# Fitting a minibinder to a Ruegeria oxidoreductase

How can a small helical protein satisfy a surface that mixes aromatic rings, charged side chains and polar loop backbone? Rings favor nonpolar company, while polar groups need partners to replace any water they lose. That was the problem posed by this site on an NAD(P)-dependent oxidoreductase from Ruegeria.

Our target was: MDCLVGYTGFVGGNLVRQHKFSGLFNSSNIDQVAEHDCDMLVVSAVPATMWLANQNPDADRANILGLFERLRHVRADHVALISTIAVYRDPSGGVTEDSDDFETELAYGRHRREFETLIADCFPRHSILRLPALFGHDLKKNFLFDCMNPVPSFLKPEKYDALYTATEAAERHIVEQGFSWDETARMWRCNRAEIAASGTGEHLREICETAGITALAFTHADSMFQFYDLSRLWRDIMTARENGLSFLNLATRPLRAGDIYQSLTGAPFNHREAPQITQDMRSRFSQLWGRQDGYLLGRDDILSGIREFTGINQ

The starting minibinder, with three helices and 67 residues, was: MTEEELEEAMESFRERREEARNEGALRAFLLELSQMLQFIRDDDEEIQEKAEAFLIATFEDVLAELK

Here is the predicted structure of the unmutated complex.
Amino acid sequence: MDCLVGYTGFVGGNLVRQHKFSGLFNSSNIDQVAEHDCDMLVVSAVPATMWLANQNPDADRANILGLFERLRHVRADHVALISTIAVYRDPSGGVTEDSDDFETELAYGRHRREFETLIADCFPRHSILRLPALFGHDLKKNFLFDCMNPVPSFLKPEKYDALYTATEAAERHIVEQGFSWDETARMWRCNRAEIAASGTGEHLREICETAGITALAFTHADSMFQFYDLSRLWRDIMTARENGLSFLNLATRPLRAGDIYQSLTGAPFNHREAPQITQDMRSRFSQLWGRQDGYLLGRDDILSGIREFTGINQ
Amino acid sequence: MTEEELEEAMESFRERREEARNEGALRAFLLELSQMLQFIRDDDEEIQEKAEAFLIATFEDVLAELK
């Protein structure tokens, strides 16, 4: 019996598309997991709520410890824990599974590392899989989402005014229809449903891109992202189990944000006002994926997967 | 997250924003905001939209101050 905890989350939802689990659990029924003998237990229930964790560290830790208490008595032949690159203090330096240079200050990474330790100590047969940046079904955030959805979700008044002014008079009605003033946020909010209903989404996208006022404002062009395709996850979990890997960095080759954007759109992306983020964890096990460079997947395969996922210029 | 948790997180950010008094502190805060904008996700669409709007506004305010 293969069991999944966290099937309603982003990662868990992608796993149910890849493998038929006999038991599906979330916060509403998690106590029922202990009623079963699991062959594989996949734990994907740790929330990916970095800002909540870092702003409310005591609440985040209590939640994680509470989750562990619900899981500690479960009978499983193997436990796979979905973890994160954020456990590393410096994810930019080529760290491998051998590194013990973990995050000790920011609560998100510190608490997820604590959870890794609890799982590893409690379940002798385990695989802990550290994910980098992600794409997959129901993607709602990150640079790749912004490439797919360049119309800003929210605009401050001065940005809306700039967009309006930069728009040709004959087309300004598209901007007016595309955004509504949100009194609570004190910002202009994108009218996604109205744009879909009127069929003006592509036109509004072109207006935003021409004005240089897009959702991409938050990403530095020289940022290096390790994008992992969640459609690979069940297979990679099984590879880790079959090879006895206790820890695995799901390390894809880092790609420059500007190069990703150009590959998808044919256009340059040169924004450098945002902070630069660099992800470069590596895996000592890359040979299991046929590679010697510390990465499970290379540039061309990553870009091919991104193009297939996004459908941009296909 | 609950709406109460979101409100507490936003207030904590506002306090930290007010405490960032020099360029180095503002750049560190901007980096944290950029990372959060890459990874913020909540299954409740109303919570997600409120969090996103807040983070976007805060990011742009800090960036404007650095200019």

All structures and outcomes here were model predictions, untested by experiment. A script chose the mutations, always on the binder, and each mutant was built from and compared with the best design so far, the current lead.

## Leu31Ser/Leu37Met/Arg41Lys

In helix 2, Leu31 rested on target Pro275 and Leu37 on target Phe218. In the following loop, Arg41 touched target Phe10 and held target Asp138 through a salt bridge and a hydrogen bond to its backbone.

As a variant of the starting design, this mutant was a weaker predicted binder. Ser31 and Met37 kept their partners, but Lys41 touched only target Lys141. Losing the hold on Asp138 may have contributed.

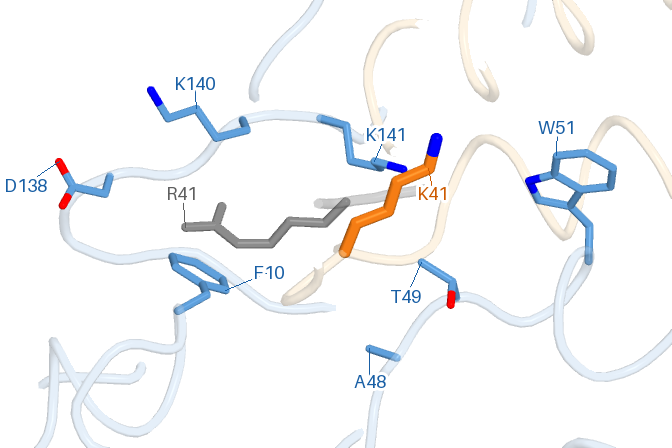
Arg41Lys, with the old side chain gray, the new one orange, and target residues including Phe10, Asp138 and Lys141 blue. Here and below, any dashes link polar atoms that lie close in one sampled model; the description keeps to bonds found in a majority of the models.

## Leu55Phe/Ile56Ser/Glu60Lys

Over in helix 3, Leu55 lay against target Trp51 and Ile56 against target Phe154 and Phe218, while Glu60 paired with target Lys159.

With these mutations, predicted binding went down. The binder shifted, Ser56 lost Phe154, and Lys60 turned to the backbone of target Ala217. Less nonpolar surface and a reversed charge were both plausible causes.

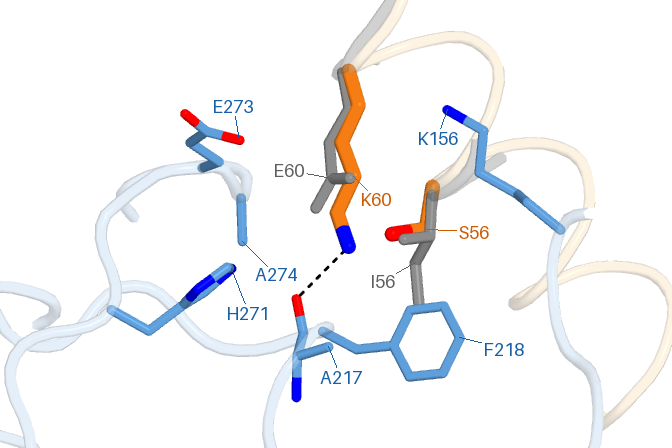
Glu60Lys and Ile56Ser near target Lys156, Ala217 and Phe218, with the old binder laid onto the new pose.

## Arg41Lys/Glu49Gln

Here Arg41, the partner of target Asp138, changed along with Glu49, which only grazed target Phe154 and Arg189 from helix 3.

The modelled effect on target engagement was a large reduction. The binder could not be placed reliably, leaving no new contacts to interpret. Both mutants carrying Lys41 had now lost ground, though neither isolated it.

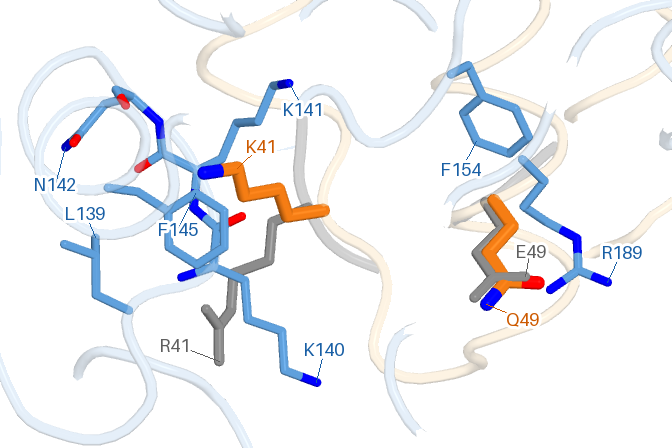
Arg41Lys/Glu49Gln laid onto the earlier design's pose, near target Lys140, Phe154 and Arg189.

## Phe59Tyr

Phe59, in helix 3, sat against target Phe218, Ala274 and Pro275. This mutation added a hydroxyl to its ring.

Phe59Tyr appeared to improve predicted binding, and the mutant became the current lead. Tyr59 kept Phe218 and Pro275 without gaining a hydrogen bond, so the contacts did not explain the benefit.

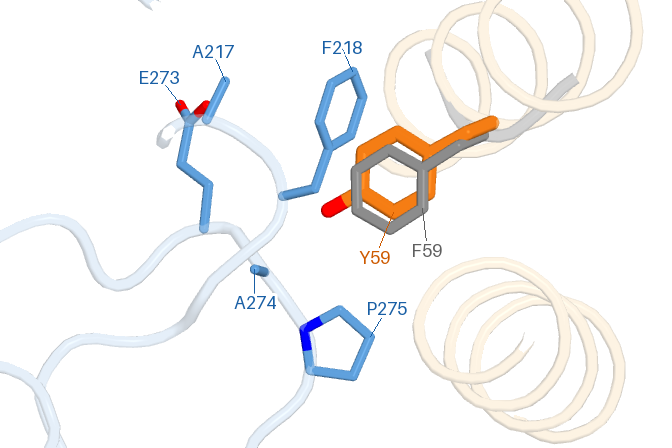
Phe59Tyr beside target Phe218, Ala274 and Pro275.

## Ser34Gln/Ala51Trp/Glu60Val

Ser34, in helix 2, hydrogen-bonded to the backbone of target Phe218. Binder Ala51 touched target Trp51, and Glu60 met target Lys156 and Lys159.

The thing to know about this combination is that it greatly weakened the predicted interaction. Gln34 switched to the backbone of target Gln276, Val60 lost the salt bridge, and the binder moved. The new tryptophan still touched target Trp51, but its bulk may have encouraged that movement.

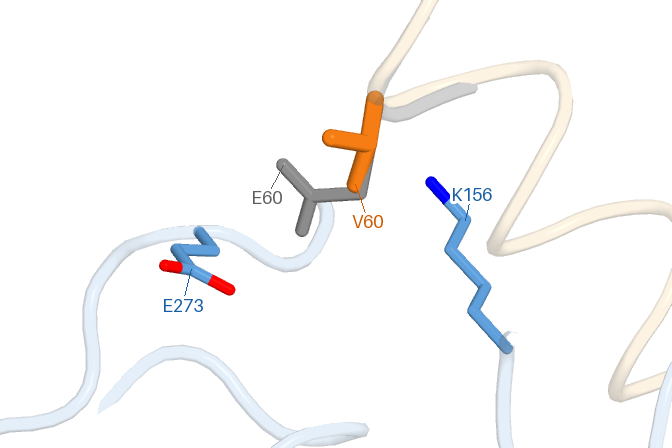
Glu60Val near target Lys156 and Glu273, with the old binder laid onto the new pose.

## Met36Asp/Arg41Gln

Met36, in helix 2, contacted target Met50 and Trp51. Arg41 paired with target Asp138, with its positive charge close to target Lys140.

This variant of the current lead was a stronger predicted binder and replaced it. Asp36 retained only Trp51. Gln41 gave up the salt bridge but hydrogen-bonded to the backbones of target Asp138 and Lys140, nestling against target Phe10 and Leu139. A neutral amide probably satisfied this loop without charge repulsion, although the two mutations' contributions could not be separated.

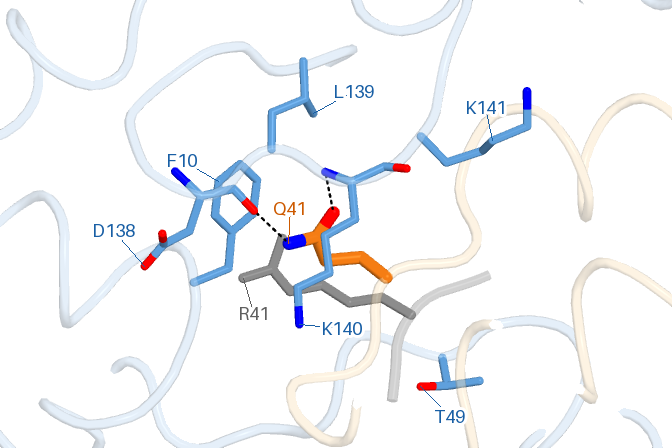
Arg41Gln among target Phe10, Asp138, Leu139 and Lys140.

## Leu6Tyr/Gln41Leu/Ile56Leu

Leu6, in helix 1, touched target Trp51. Gln41 held the target loop's backbone, and Ile56 spanned target Phe154 and Phe218.

Computed binding fell far below that of the current lead. Tyr6 stayed on Trp51, but Leu41 touched only target Lys141, and Leu56 lost Phe218. Leucine's side chain cannot form hydrogen bonds, which likely mattered at position 41.

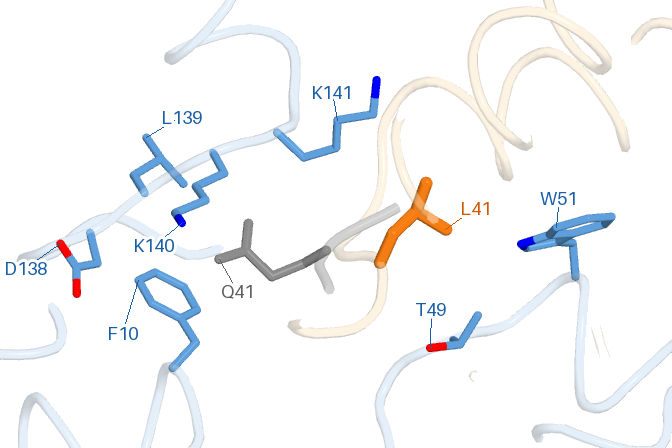
Gln41Leu near target Phe10, Asp138, Lys140 and Lys141.

## Leu37Val/Ala51Leu

One side chain shrank and another grew: Leu37, against target Phe218, and binder Ala51, against target Trp51.

Predicted target engagement was reduced. Both replacements kept their partners, but binder Gln38 moved its hydrogen bond from the backbone of target Phe143 to that of Phe218. The altered shapes may have disturbed the neighboring fit.

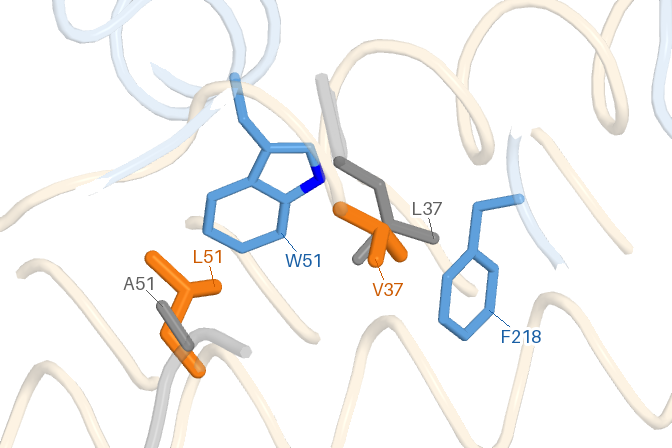
Leu37Val/Ala51Leu with target Phe218 and Trp51.

## Glu5Arg/Leu55Met

Glu5, early in helix 1, leaned on target Leu52, while Leu55 helped cover target Trp51.

In the model, the pair appeared to impair binding. Arg5 contacted target Ala59 and, through its own backbone, target Asn56. Met55 stayed on Trp51, but binder Met1 left target Thr49 and Trp51, suggesting a less snug amino terminus.

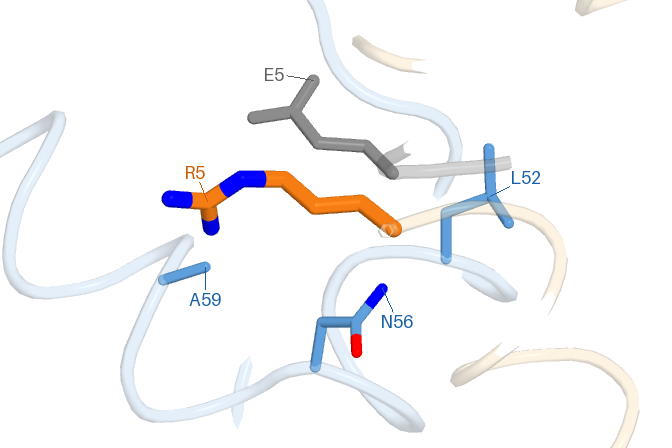
Glu5Arg near target Leu52, Asn56 and Ala59.

## Gln35Ile/Glu49Ala

Gln35, in helix 2, touched target Ile277. In the current lead, Glu49 formed a salt bridge with target Arg189.

The point here is that the predicted interaction stayed about the same, so the current lead was retained. Ile35 added target Met50, Ala49 touched target Phe154, and binder Glu46 took over the bridge to Arg189. Gains and losses may have balanced.

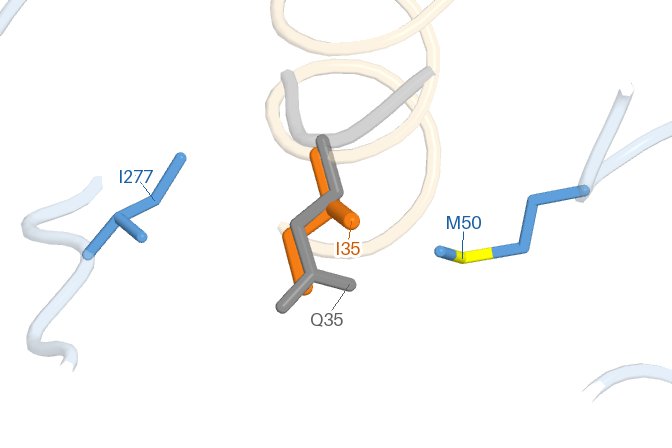
Gln35Ile with target Met50 and Ile277.

## Gln48Tyr

Gln48, in helix 3, lay against target Lys140.

The tyrosine variant was expected to bind more weakly than the current lead. Its ring made only glancing contact with target Lys140 and Lys141, and some contacts at the binder's amino terminus disappeared. A rigid ring apparently fitted less well than flexible glutamine.

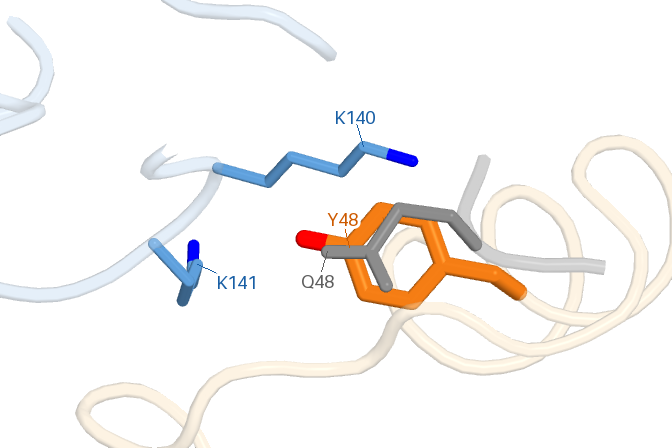
Gln48Tyr beside target Lys140 and Lys141.

## Gln41Val/Glu60Gln/Lys67Arg

Gln41 bonded to the target loop, while Glu60 and the terminal Lys67 formed salt bridges with target Lys159 and Glu273, respectively.

With these mutations on the binder, predicted binding dropped steeply. Val41 left the loop for target Trp51, and Gln60 lost its bridge. Arg67 kept Glu273 but approached the like charge of Lys159. Any of these could have contributed.

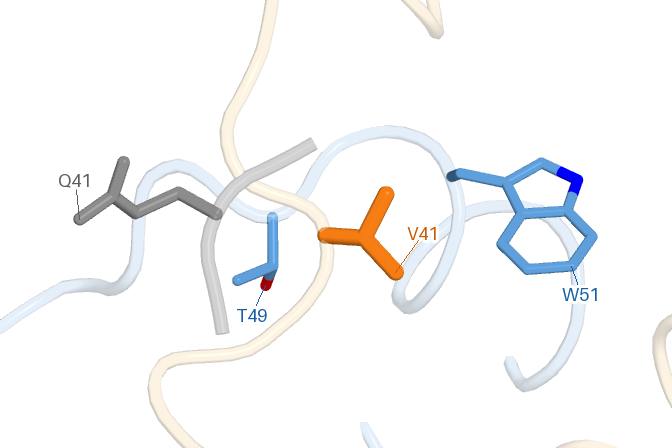
Gln41Val near target Thr49 and Trp51, with the old binder laid onto the new pose.

## Asp42Glu/Glu49Met/Leu63Tyr

The backbone of Asp42, in the binder's loop, hydrogen-bonded to target Lys140. In helix 3, Glu49 paired with target Arg189, and Leu63 scarcely reached target Glu273.

Modelled target engagement improved, making this the current lead. Glu42 kept its backbone bond and added a hydrogen bond to target Thr49. Met49 lay against target Phe154 and Arg189, and Tyr63 hydrogen-bonded to Glu273. Longer reach and better nonpolar packing probably helped, though no mutation could be credited alone.

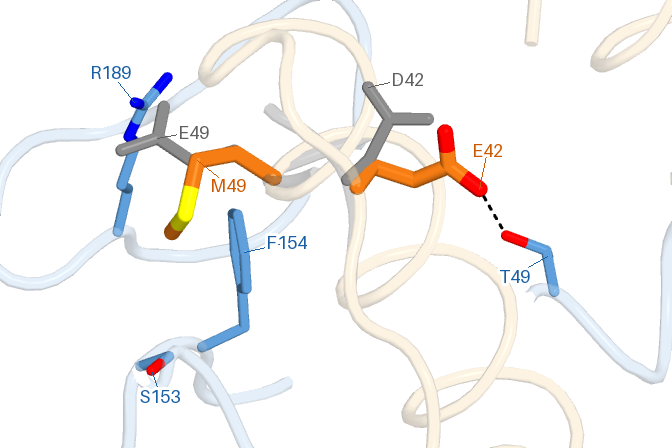
Asp42Glu and Glu49Met with target Thr49, Phe154 and Arg189.

## Gln41Met

This time Gln41 changed by itself. It had touched target Phe10, Leu139 and Lys140 and bonded to the backbones of target Asp138 and Lys140.

Gln41Met appeared to impair predicted binding. Methionine preserved the packing, and its backbone bonded to target Thr49, but the hydrogen bonds to Asp138 and Lys140 vanished. This was the cleanest evidence that filling the space could not replace the amide's chemistry.

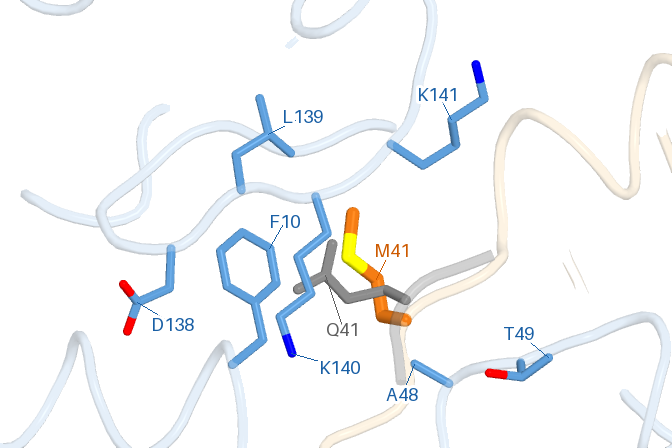
Gln41Met among target Phe10, Thr49, Asp138, Leu139 and Lys140.

## Met1Tyr/Ala9Tyr/Leu31Met

Met1 touched target Leu52, Ala9 in helix 1 faced target Trp51 and Gln55, and Leu31 met target Pro275.

What matters about this trio is that it weakened the computed interaction. Tyr1 gained hydrogen bonding to target Thr49, Tyr9 added Leu52, and Met31 kept Pro275. Yet binder Met10 and Phe13 came off Trp51, so the new rings may have displaced useful packing.

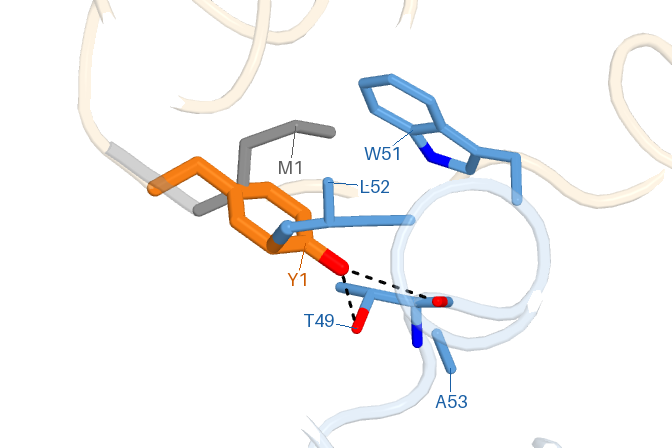
Met1Tyr near target Thr49, Trp51 and Leu52.

## Glu5Ile/Leu30Val/Ile56Lys

The backbone of Glu5 bonded to target Asn56, Leu30 in helix 2 touched target Pro275, and Ile56 lay against target Phe154 and Phe218.

This mutant was a far weaker predicted binder than the current lead, and no dependable arrangement of the complex emerged. Placing lysine's charge against a nonpolar patch was a plausible cause, but there were no contacts to check it against.

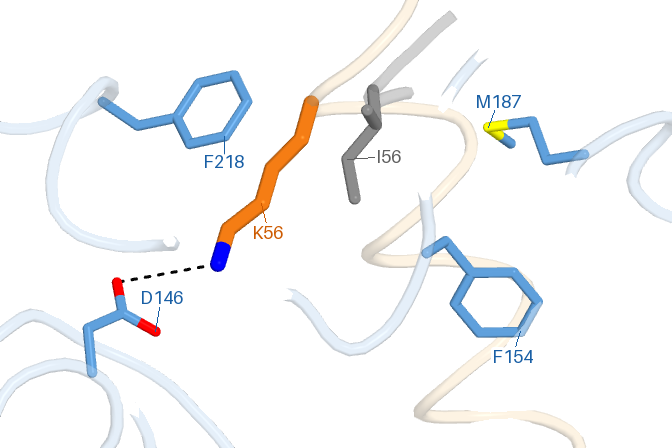
Ile56Lys with target Asp146, Phe154, Met187 and Phe218.

## What the target asked of a binder

The best design carried Met36Asp/Arg41Gln/Asp42Glu/Glu49Met/Phe59Tyr/Leu63Tyr. It was predicted to bind far better than the start, with a confidently modelled interface.

Its sequence was: MTEEELEEAMESFRERREEARNEGALRAFLLELSQDLQFIQEDDEEIQMKAEAFLIATYEDVYAELK

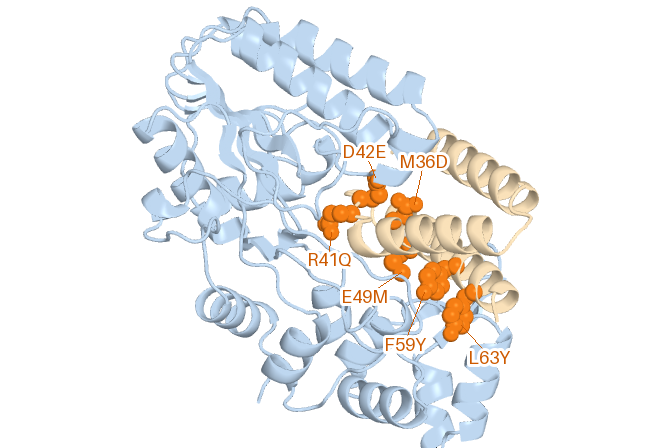
The final complex, with the target pale blue, the binder pale orange, and side chains that differ from the start as orange spheres.

The predictions favored a largely nonpolar cradle for target Trp51, including binder Leu6, Ala9, Met10, Phe13, Ile40, Ala51, Phe54 and Leu55. Beside it, binder Ser12, Arg16 and Glu32 hydrogen-bonded to target Gln55. A second patch, formed by target Phe154, Phe218 and Pro275, took nonpolar or aromatic side chains: binder Leu37, Met49, Ile56 and Tyr59. Of the retained mutations, only Phe59Tyr showed its benefit alone.

Among polar contacts, the predictions favored a neutral amide at binder position 41, bonding to the backbone of target Asp138 and Lys140. They also favored an acid at position 60 facing target Lys156 and Lys159, with binder Glu42 and Tyr63 reaching target Thr49 and Glu273.

They argued against lysine or nonpolar residues at binder position 41 and tyrosine at 48. More tentatively, because these mutations came in groups, they argued against enlarging Ala9 or Ala51, replacing Ile56, or removing the negative charge of Glu60.